This page follows a nanobody as it is changed step by step against a PPOX class F420-dependent oxidoreductase from *Gordonia*, an enzyme of a family that uses the cofactor F420.

The target sequence, possibly one domain of the protein: MSEPTLSDPAIRDFLTSGTKTGHLGYTAADGRPLVVPVWFVLDGDRIAFNTGATTAKGRALLRDSRVVMAVDLPEPPFGFVQVQGIARVTDDLDEVRRIATMCGARYMGAERAEEFGARNGVTGELGIWIEPSKVIASLDVTA

The starting nanobody: DVQLVESGGGLVQPGGSLRLSCAASESTVLRNLMAWYRQGPGEQRELVAVIFRDGSTMYADSVKGRFTISRDNAKNMVYLLMSNLRPEDTAVYYCNRQLPTPWGQGTQVTVSS

The two are predicted to dock like this:
């Protein structure tokens, strides 16, 4: 069997359908594992999201780029995808706003995309890409 | 290909100073935040300092008040001025922009009597 990747159409469909949030795992300064939900989109073969540069999450991703994201369906068939990878960080305002606009479109609808782009695409915010290194997928857990 | 080349390391006594340089191959590299990392013997690479696009900075607690990150966009350069060096600052120092950019060779800093 081939290894799952973010180019697999079934995995991409699972990740992009509806408004499922990504549960981002990252490492605190003292080494503790932390997990927080975030809005995300696919940007090519990468996961993309925003976070504030001075938040605990933002500081952590600058310190340690190793991350994981789990996305699950909380109803039958209770499928999930886990993406392990490396965070890449930008504070280029054009890129930050572009990612924020795409997240706004996904979670709040196309009519509000530019509103969230303007809200979250500002100085002090970061754009984050997760470059996948390993993907685990179980799209039909109860079959 | 974007390349980052570190230089300016060397052997220095405790309490001494060094200025590290990071040359970027293209001016577009500096349109993003830039950071210095270091890796000591047998240790994981750790963040030392960040300079954001707006010029604001962030430092690891272990170097705050002793190190200063800066950049010169006209010269495509990022600097790390290290003062009051301690033996625990001994490491290979790397610069990186936290985008898909290969790590450079780094520059060795050794603080020893």
């Amino acid at each position: 069997m081939s290894e799952p990747t973010l180019s697999d159409p079934a995995i991409r469909d699972f990740l992009t359908s509806g408004t499922k949030t990504g549960h981002l795992g990252y490492t605190a300064a003292d080494g503790r594992p932390l997990v927080v939900p975030v809005w995300f989109v696919l940007d090519g073969d990468r996961i993309a999201f925003n976070t504030g540069a001075t938040t605990a999450k933002g500081r952590a991703l600058l310190r340690d780029s190793r991350v994981v994201m789990a996305v699950d369906l909380p109803e039958p068939p209770f499928g999930f995808v886990q993406v392990q990878g490396i965070a890449r960080v930008t504070d280029d305002l054009d890129e930050v706003r572009r990612i924020a606009t795409m997240c706004g479109a996904r979670y709040m609808g196309a009519e509000r995309a530019e509103e969230f782009g303007a809200r979250n695409g500002v100085t002090g915010e970061l754009g984050i890409w997760i470059e996948p290194s390993k993907v685990i997928a179980s799209l039909d857990v109860t079959a | 290909d974007v390349q980052l080349v570190e230089s300016g390391g060397g052997l220095v006594q405790p309490g001494g100073s060094l200025r590290l340089s990071c040359a970027a191959s293209e001016s577009t590299v500096l349109r993003n935040l830039m950071a210095w990392y270091r890796q000591g013997p047998g240790e994981q690479r750790e963040l030392v300092a960040v300079i954001f696009r707006d010029g604001s900075t962030m430092y690891a607690d272990s170097v705050k008040g002793r190190f200063t990150i800066s950049r010169d966009n006209a010269k495509n350069m990022v600097y790390l001025l290290m003062s009051n060096l301690r033996p625990e600052d001994t490491a290979v120092y790397y610069c990186n922009r936290q985008l898909p950019t290969p790590w450079g060779q780094g520059t060795q800093v050794t603080v020893s009597s």

How does the starting design sit on the target? Numbering runs sequentially along each chain, so it is not a standard antibody scheme. In CDR1, R31 forms a salt bridge with target D92, N32 hydrogen-bonds with T90 and the backbone of V89 and D91, and L33 packs against L62 and D91. In CDR2, F52 rests on A53 and L62, while R53 pairs with D92 and its backbone bonds to D91. The framework adds Y37, L47 and M58, around target L62, R63 and R59. In CDR3, Q98 meets V89 and L99 meets W129.

How far can these descriptions be trusted? Structures and outcomes alike are computed, not measured: they are likely, but no experiment has confirmed them.

What happens in the mutant R53S/P100A? In CDR2, R53 holds target D91 through its backbone and D92 through its charge; in CDR3, P100 only grazes R88 and E131.

This mutant is predicted to stabilize the complex, so S53 and A100 join the parent sequence. S53 keeps the backbone bond to D91 and adds one from its side chain, while A100 packs on R88. N32 loses its bond to the V89 backbone. A short polar side chain probably suits the spot beside D91, though the two mutations are not separated.

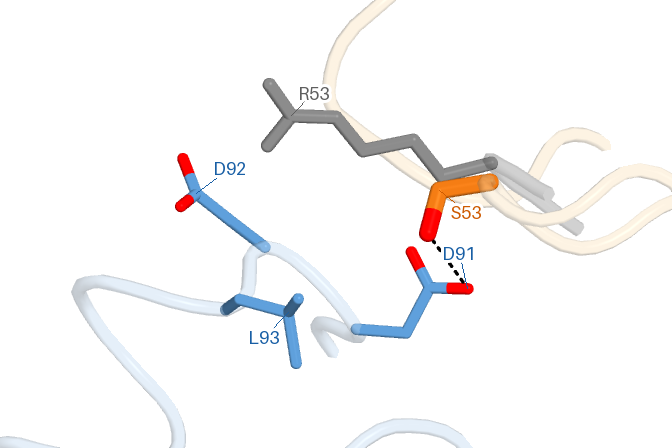
Close-up of R53S, with the old side chain in gray, the new one in orange and target residues D91, D92 and L93 in blue. Only one of the repeated predictions is pictured each time, with dashes for its possible hydrogen bonds; a bond that most other predictions lack is treated as absent in the text.

What does L33R do? L33, in CDR1, packs on target L62 and D91, and its backbone hydrogen-bonds to D91.

The mutation is predicted to destabilize the complex strongly, and the parent sequence stays as it is. The model finds no reliable placement for R33, so there are no new contacts to read. A likely reason is that a long, charged side chain is a poor replacement for a greasy one beside L62.

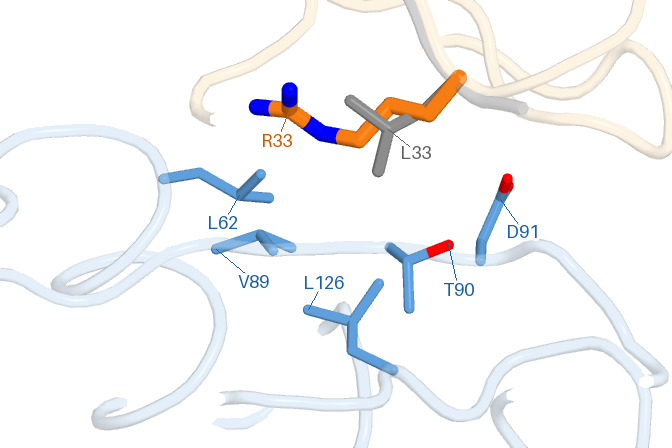
Close-up of L33R, laid onto the earlier design's pose, with target residues L62, V89, T90, D91 and L126.

And L33T, at the same position, where leucine touches L62 and D91?

Again the complex is predicted to be strongly destabilized, and L33 remains. T33 has no dependable pose either. Threonine is smaller and more polar than leucine, so it probably offers L62 too little greasy surface.

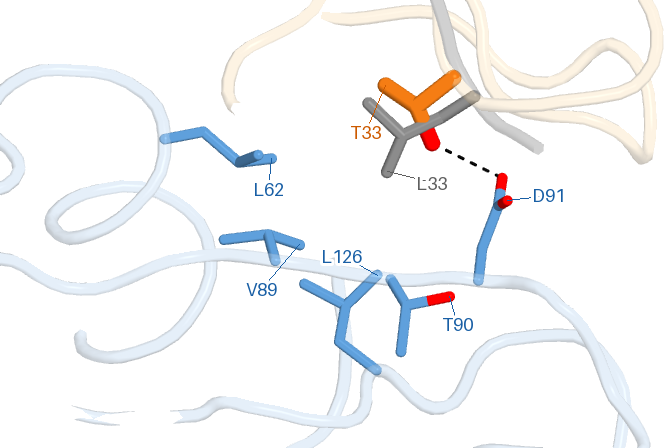
Close-up of L33T, with target residues L62, V89, T90, D91 and L126.

How does the mutant R31Y/N32H fare? R31 lies near target D91 and D92 without a firm contact, while N32 hydrogen-bonds with T90 and the D91 backbone and packs on T90.

It is predicted to destabilize the complex by a large margin, and neither mutation is kept. Y31 finds no lasting contact, and H32 packs on D92 instead of holding T90 and D91. The lost hydrogen bonds are a likely cause, but the pair leaves each mutation's share open.

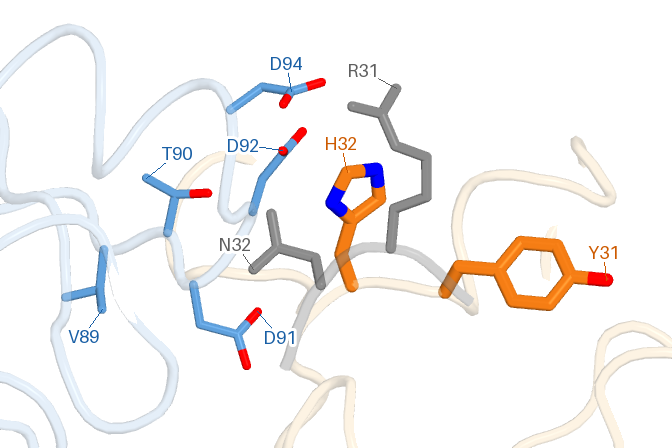
Close-up of R31Y and N32H, with target residues V89, T90, D91, D92 and D94.

What of R31W/F52L? R31 is still only close to D91 and D92, and F52, in CDR2, packs on target A53 and L62.

A strong destabilization of the complex is predicted, and the parent sequence is unchanged. The model cannot place the mutant with confidence, so the contacts do not explain the result or single out either mutation.

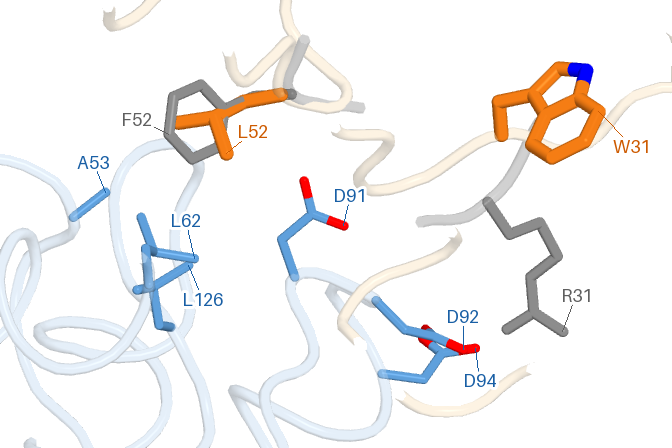
Close-up of R31W and F52L, with target residues A53, L62, D91, D92, D94 and L126.

What if F52L comes with Q98N instead? F52 packs on A53 and L62; Q98, in CDR3, lies near A87, R88, V89 and T90 without a solid contact.

This mutant is predicted neither to stabilize nor to destabilize the complex noticeably, and the parent sequence is kept. L52 still reaches A53 but no longer L62, N98 packs on R88, and L99 now touches D64. The losses and gains may roughly cancel.

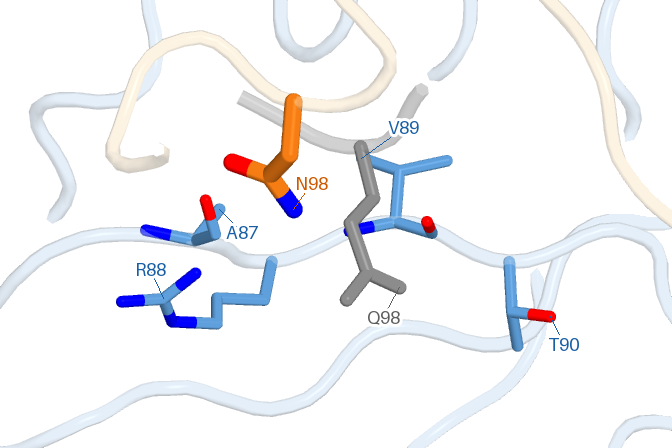
Close-up of Q98N, with target residues A87, R88, V89 and T90.

What does L99A change? L99 is in CDR3, where its backbone hydrogen-bonds to target R88.

The mutation is predicted to stabilize the complex strongly, and A99 enters the parent sequence. The backbone at 99 now bonds to S65, that of T101 takes up a bond to R88, and Q98 packs on R88. The smaller side chain probably lets the loop settle against the target more easily; as a lone mutation, L99A accounts for the whole effect.

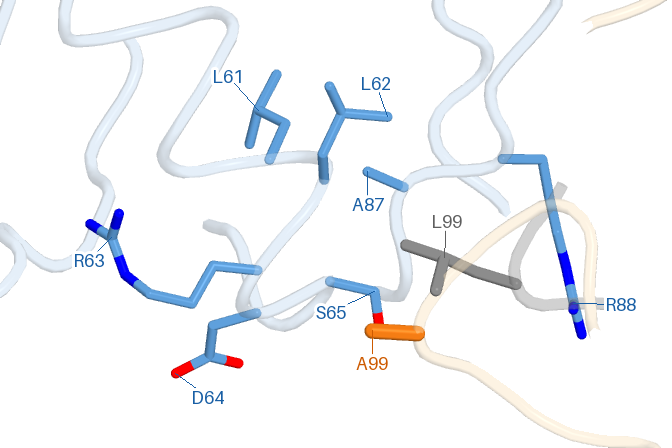
Close-up of L99A, with target residues L61, L62, R63, D64, S65, A87 and R88.

How does N32H/L33H behave? N32 hydrogen-bonds with T90 and the D91 backbone, and its neighbor L33 packs on L62 and D91.

The complex is predicted to be heavily destabilized, and both original residues stay. Neither histidine can be placed reliably. At 33, a more polar ring is probably a weaker partner for L62 than leucine, though N32H may contribute too.

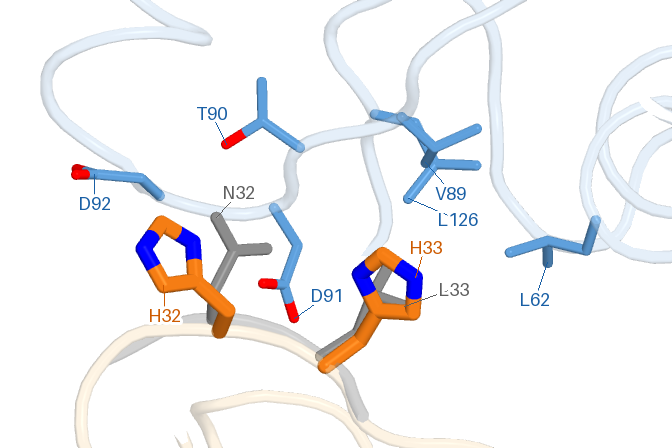
Close-up of N32H and L33H, with target residues L62, V89, T90, D91, D92 and L126.

And N32E/F52V? N32 makes the same bonds to T90 and D91, and F52 covers A53 and L62.

This mutant, too, is predicted to destabilize the complex severely, and it is not carried forward. No trustworthy pose emerges. E32 brings a negative charge close to D91 and D92, which probably repels, but the smaller V52 could also matter.

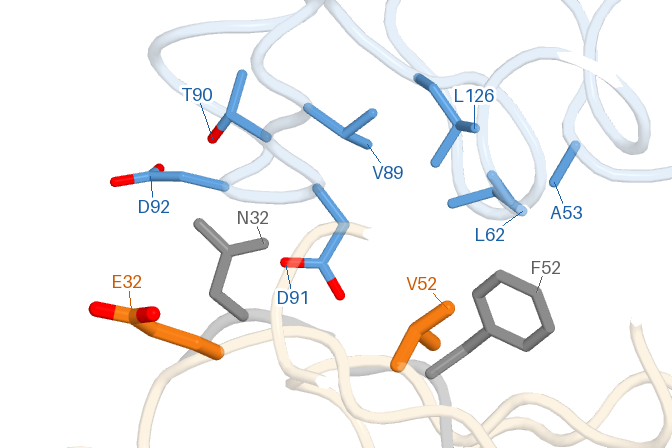
Close-up of N32E and F52V, with target residues A53, L62, V89, T90, D91, D92 and L126.

What follows from R31G/R97E? In the current parent sequence R31 forms salt bridges with target D92 and D94, and R97, in CDR3, hydrogen-bonds with the V89 backbone.

The prediction is a large destabilization of the complex, and both arginines are retained. The model offers no secure placement. Reversing the charge at 97 may disturb its bond to V89, but the effect cannot be divided between the two mutations.

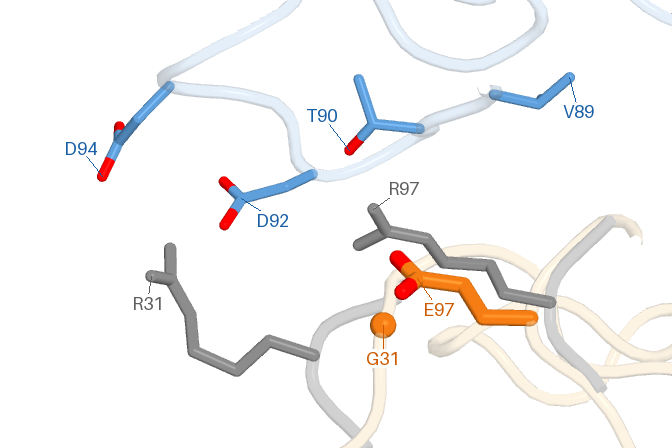
Close-up of R31G and R97E, laid onto the earlier design's pose, with target residues V89, T90, D92 and D94.

What does S53A/A100Q do? S53 hydrogen-bonds with D91 through both backbone and side chain, and A100 sits lightly near S65, I86 and R88.

The complex is predicted to be much less stable, so S53 and A100 remain. Q100 gains hydrogen bonds to the backbone of A87 and V89 and packs on R88, yet the loop loses its bonds from A99 to S65 and from T101 to R88. A53 keeps only its backbone bond. The larger Q100 probably displaces the loop, though the loss of the serine side chain may count as well.

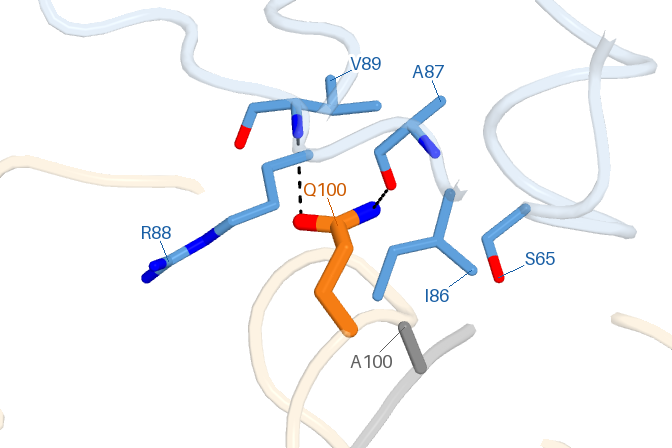
Close-up of A100Q, with target residues S65, I86, A87, R88 and V89.

How does Q98N/T101G turn out? Q98 packs on R88, and the backbone of T101 hydrogen-bonds to R88.

This mutant is predicted to stabilize the complex, and N98 and G101 become part of the parent sequence. N98 still packs on R88 and adds a hydrogen bond to the V89 backbone, while G101 keeps its bond to R88. A99 gives up its bond to S65 but packs on D64 and S65, and A100 packs on I86. The shorter polar side chain at 98 probably fits well here, although T101G could share the credit.

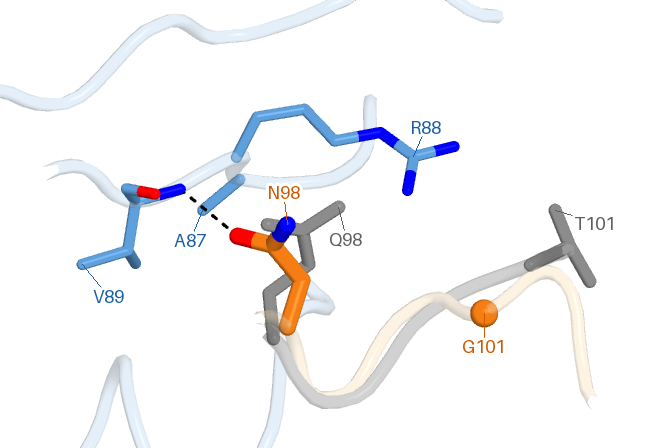
Close-up of Q98N and T101G, with target residues A87, R88 and V89.

What about L33T/N98M? L33 packs on L62 and D91, and N98 touches R88 and the V89 backbone.

The mutant is predicted to destabilize the complex strongly, and the parent sequence holds. The pose is too uncertain to interpret. L33T is just as damaging alone in an earlier parent sequence, so it may suffice here, leaving N98M unjudged.

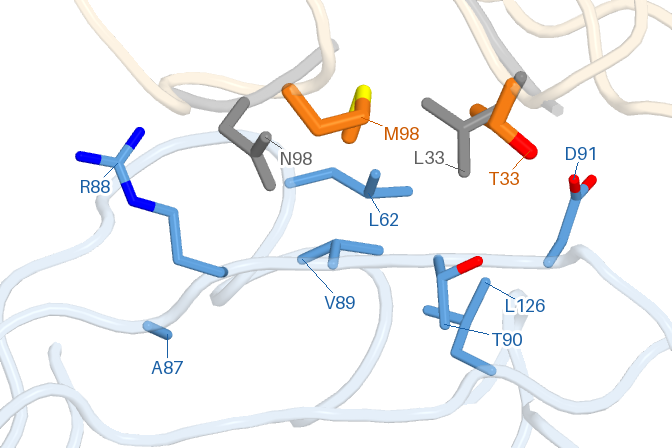
Close-up of L33T and N98M, laid onto the earlier design's pose, with target residues L62, A87, R88, V89, T90, D91 and L126.

And R31D alone? R31 is near D91 and D92 again, without a firm contact.

No clear change in the stability of the complex is predicted, and R31 stays. D31 makes no lasting contact. The arginine probably contributes little in this pose, so little is lost.

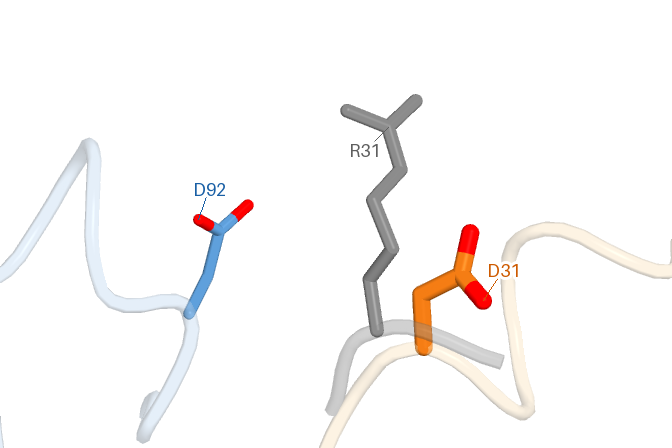
Close-up of R31D, with target residue D92.

What does L33P/P102L bring? L33 packs on L62 and D91 and bonds to D91 through its backbone; P102, late in CDR3, barely reaches R88.

The complex is predicted to be greatly destabilized, and neither mutation is kept. P33 packs on V89, T90 and D91 but loses the backbone bond, and N32 loses its hold on T90 and D91. L102 finds no steady partner, and R97 ends up near the like-charged R88. Proline's restricted backbone is a likely culprit, with P102L not ruled out.

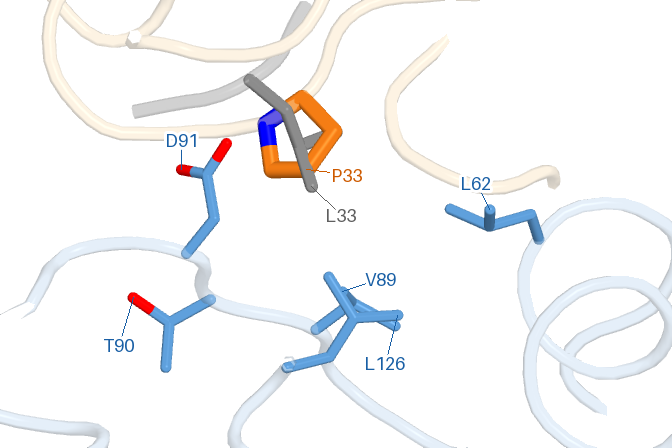
Close-up of L33P, with target residues L62, V89, T90, D91 and L126.

How does L33G/D54F compare? L33 makes those same contacts, and D54, in CDR2, packs on target T123.

It is predicted to destabilize the complex strongly, and the parent sequence stands. G33 keeps the backbone bond to D91 but has no side chain to pack on L62. F54 reaches both T123 and G124, while A99 and A100 lose their packing on S65 and I86. The missing leucine side chain is the likelier cause, but the mutations are not separated.

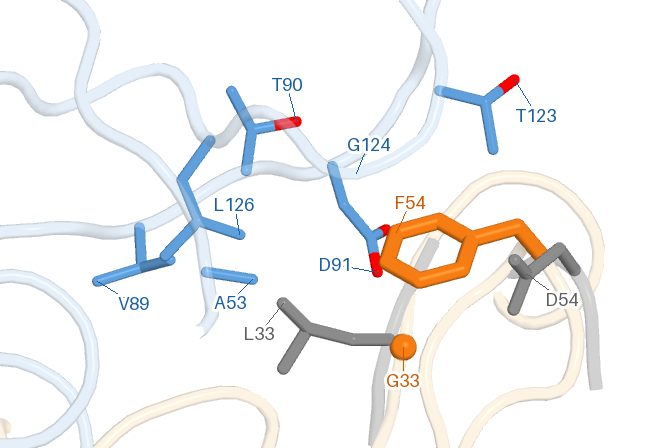
Close-up of L33G and D54F, with target residues A53, V89, T90, D91, T123, G124 and L126.

Which design comes out best? It is the parent sequence carrying R53S, Q98N, L99A, P100A and T101G, predicted to be far more stable in complex than the start: DVQLVESGGGLVQPGGSLRLSCAASESTVLRNLMAWYRQGPGEQRELVAVIFSDGSTMYADSVKGRFTISRDNAKNMVYLLMSNLRPEDTAVYYCNRNAAGPWGQGTQVTVSS

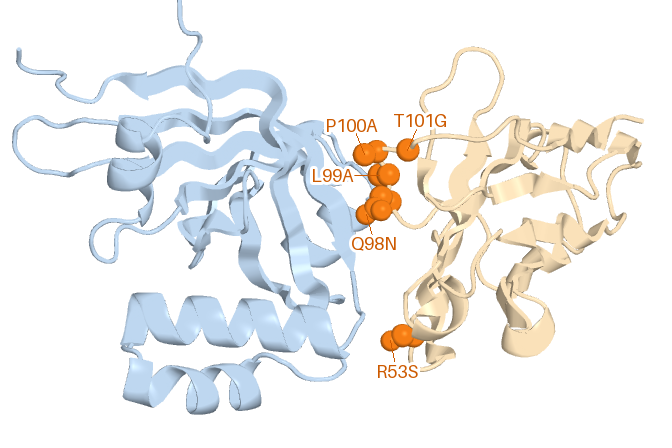
The whole final complex, with the target in pale blue, the binder in pale orange and the side chains that differ from the start as orange spheres.

What does this target want from a binder? The predictions favor a greasy leucine at 33, against L62 and D91: arginine and threonine each fail alone, and histidine, proline and glycine fail in pairs. They favor asparagine at 32, bonding with T90 and D91, though histidine and glutamate there are seen only alongside other mutations.

In CDR3, small residues suit the stretch facing D64, S65, I86 and R88. Alanine at 99 is clearly favored over leucine; alanine at 100 and glycine at 101 come with partners, so their own worth is less certain. Asparagine at 98 looks useful for reaching R88 and the V89 backbone, but it helps only in the mutant that also has T101G.

In CDR2, a short polar serine at 53 appears to suit D91, again without isolated proof. F52 covers A53 and L62, yet leucine is tolerated there beside Q98N. Position 31 seems undemanding, since aspartate does as well as arginine, but tyrosine, tryptophan and glycine occur only in failing pairs. The main things to avoid are replacing L33 and putting bulk back at 99; a large side chain at 100 and a reversed charge at 97 are also suspect, though neither is tested alone.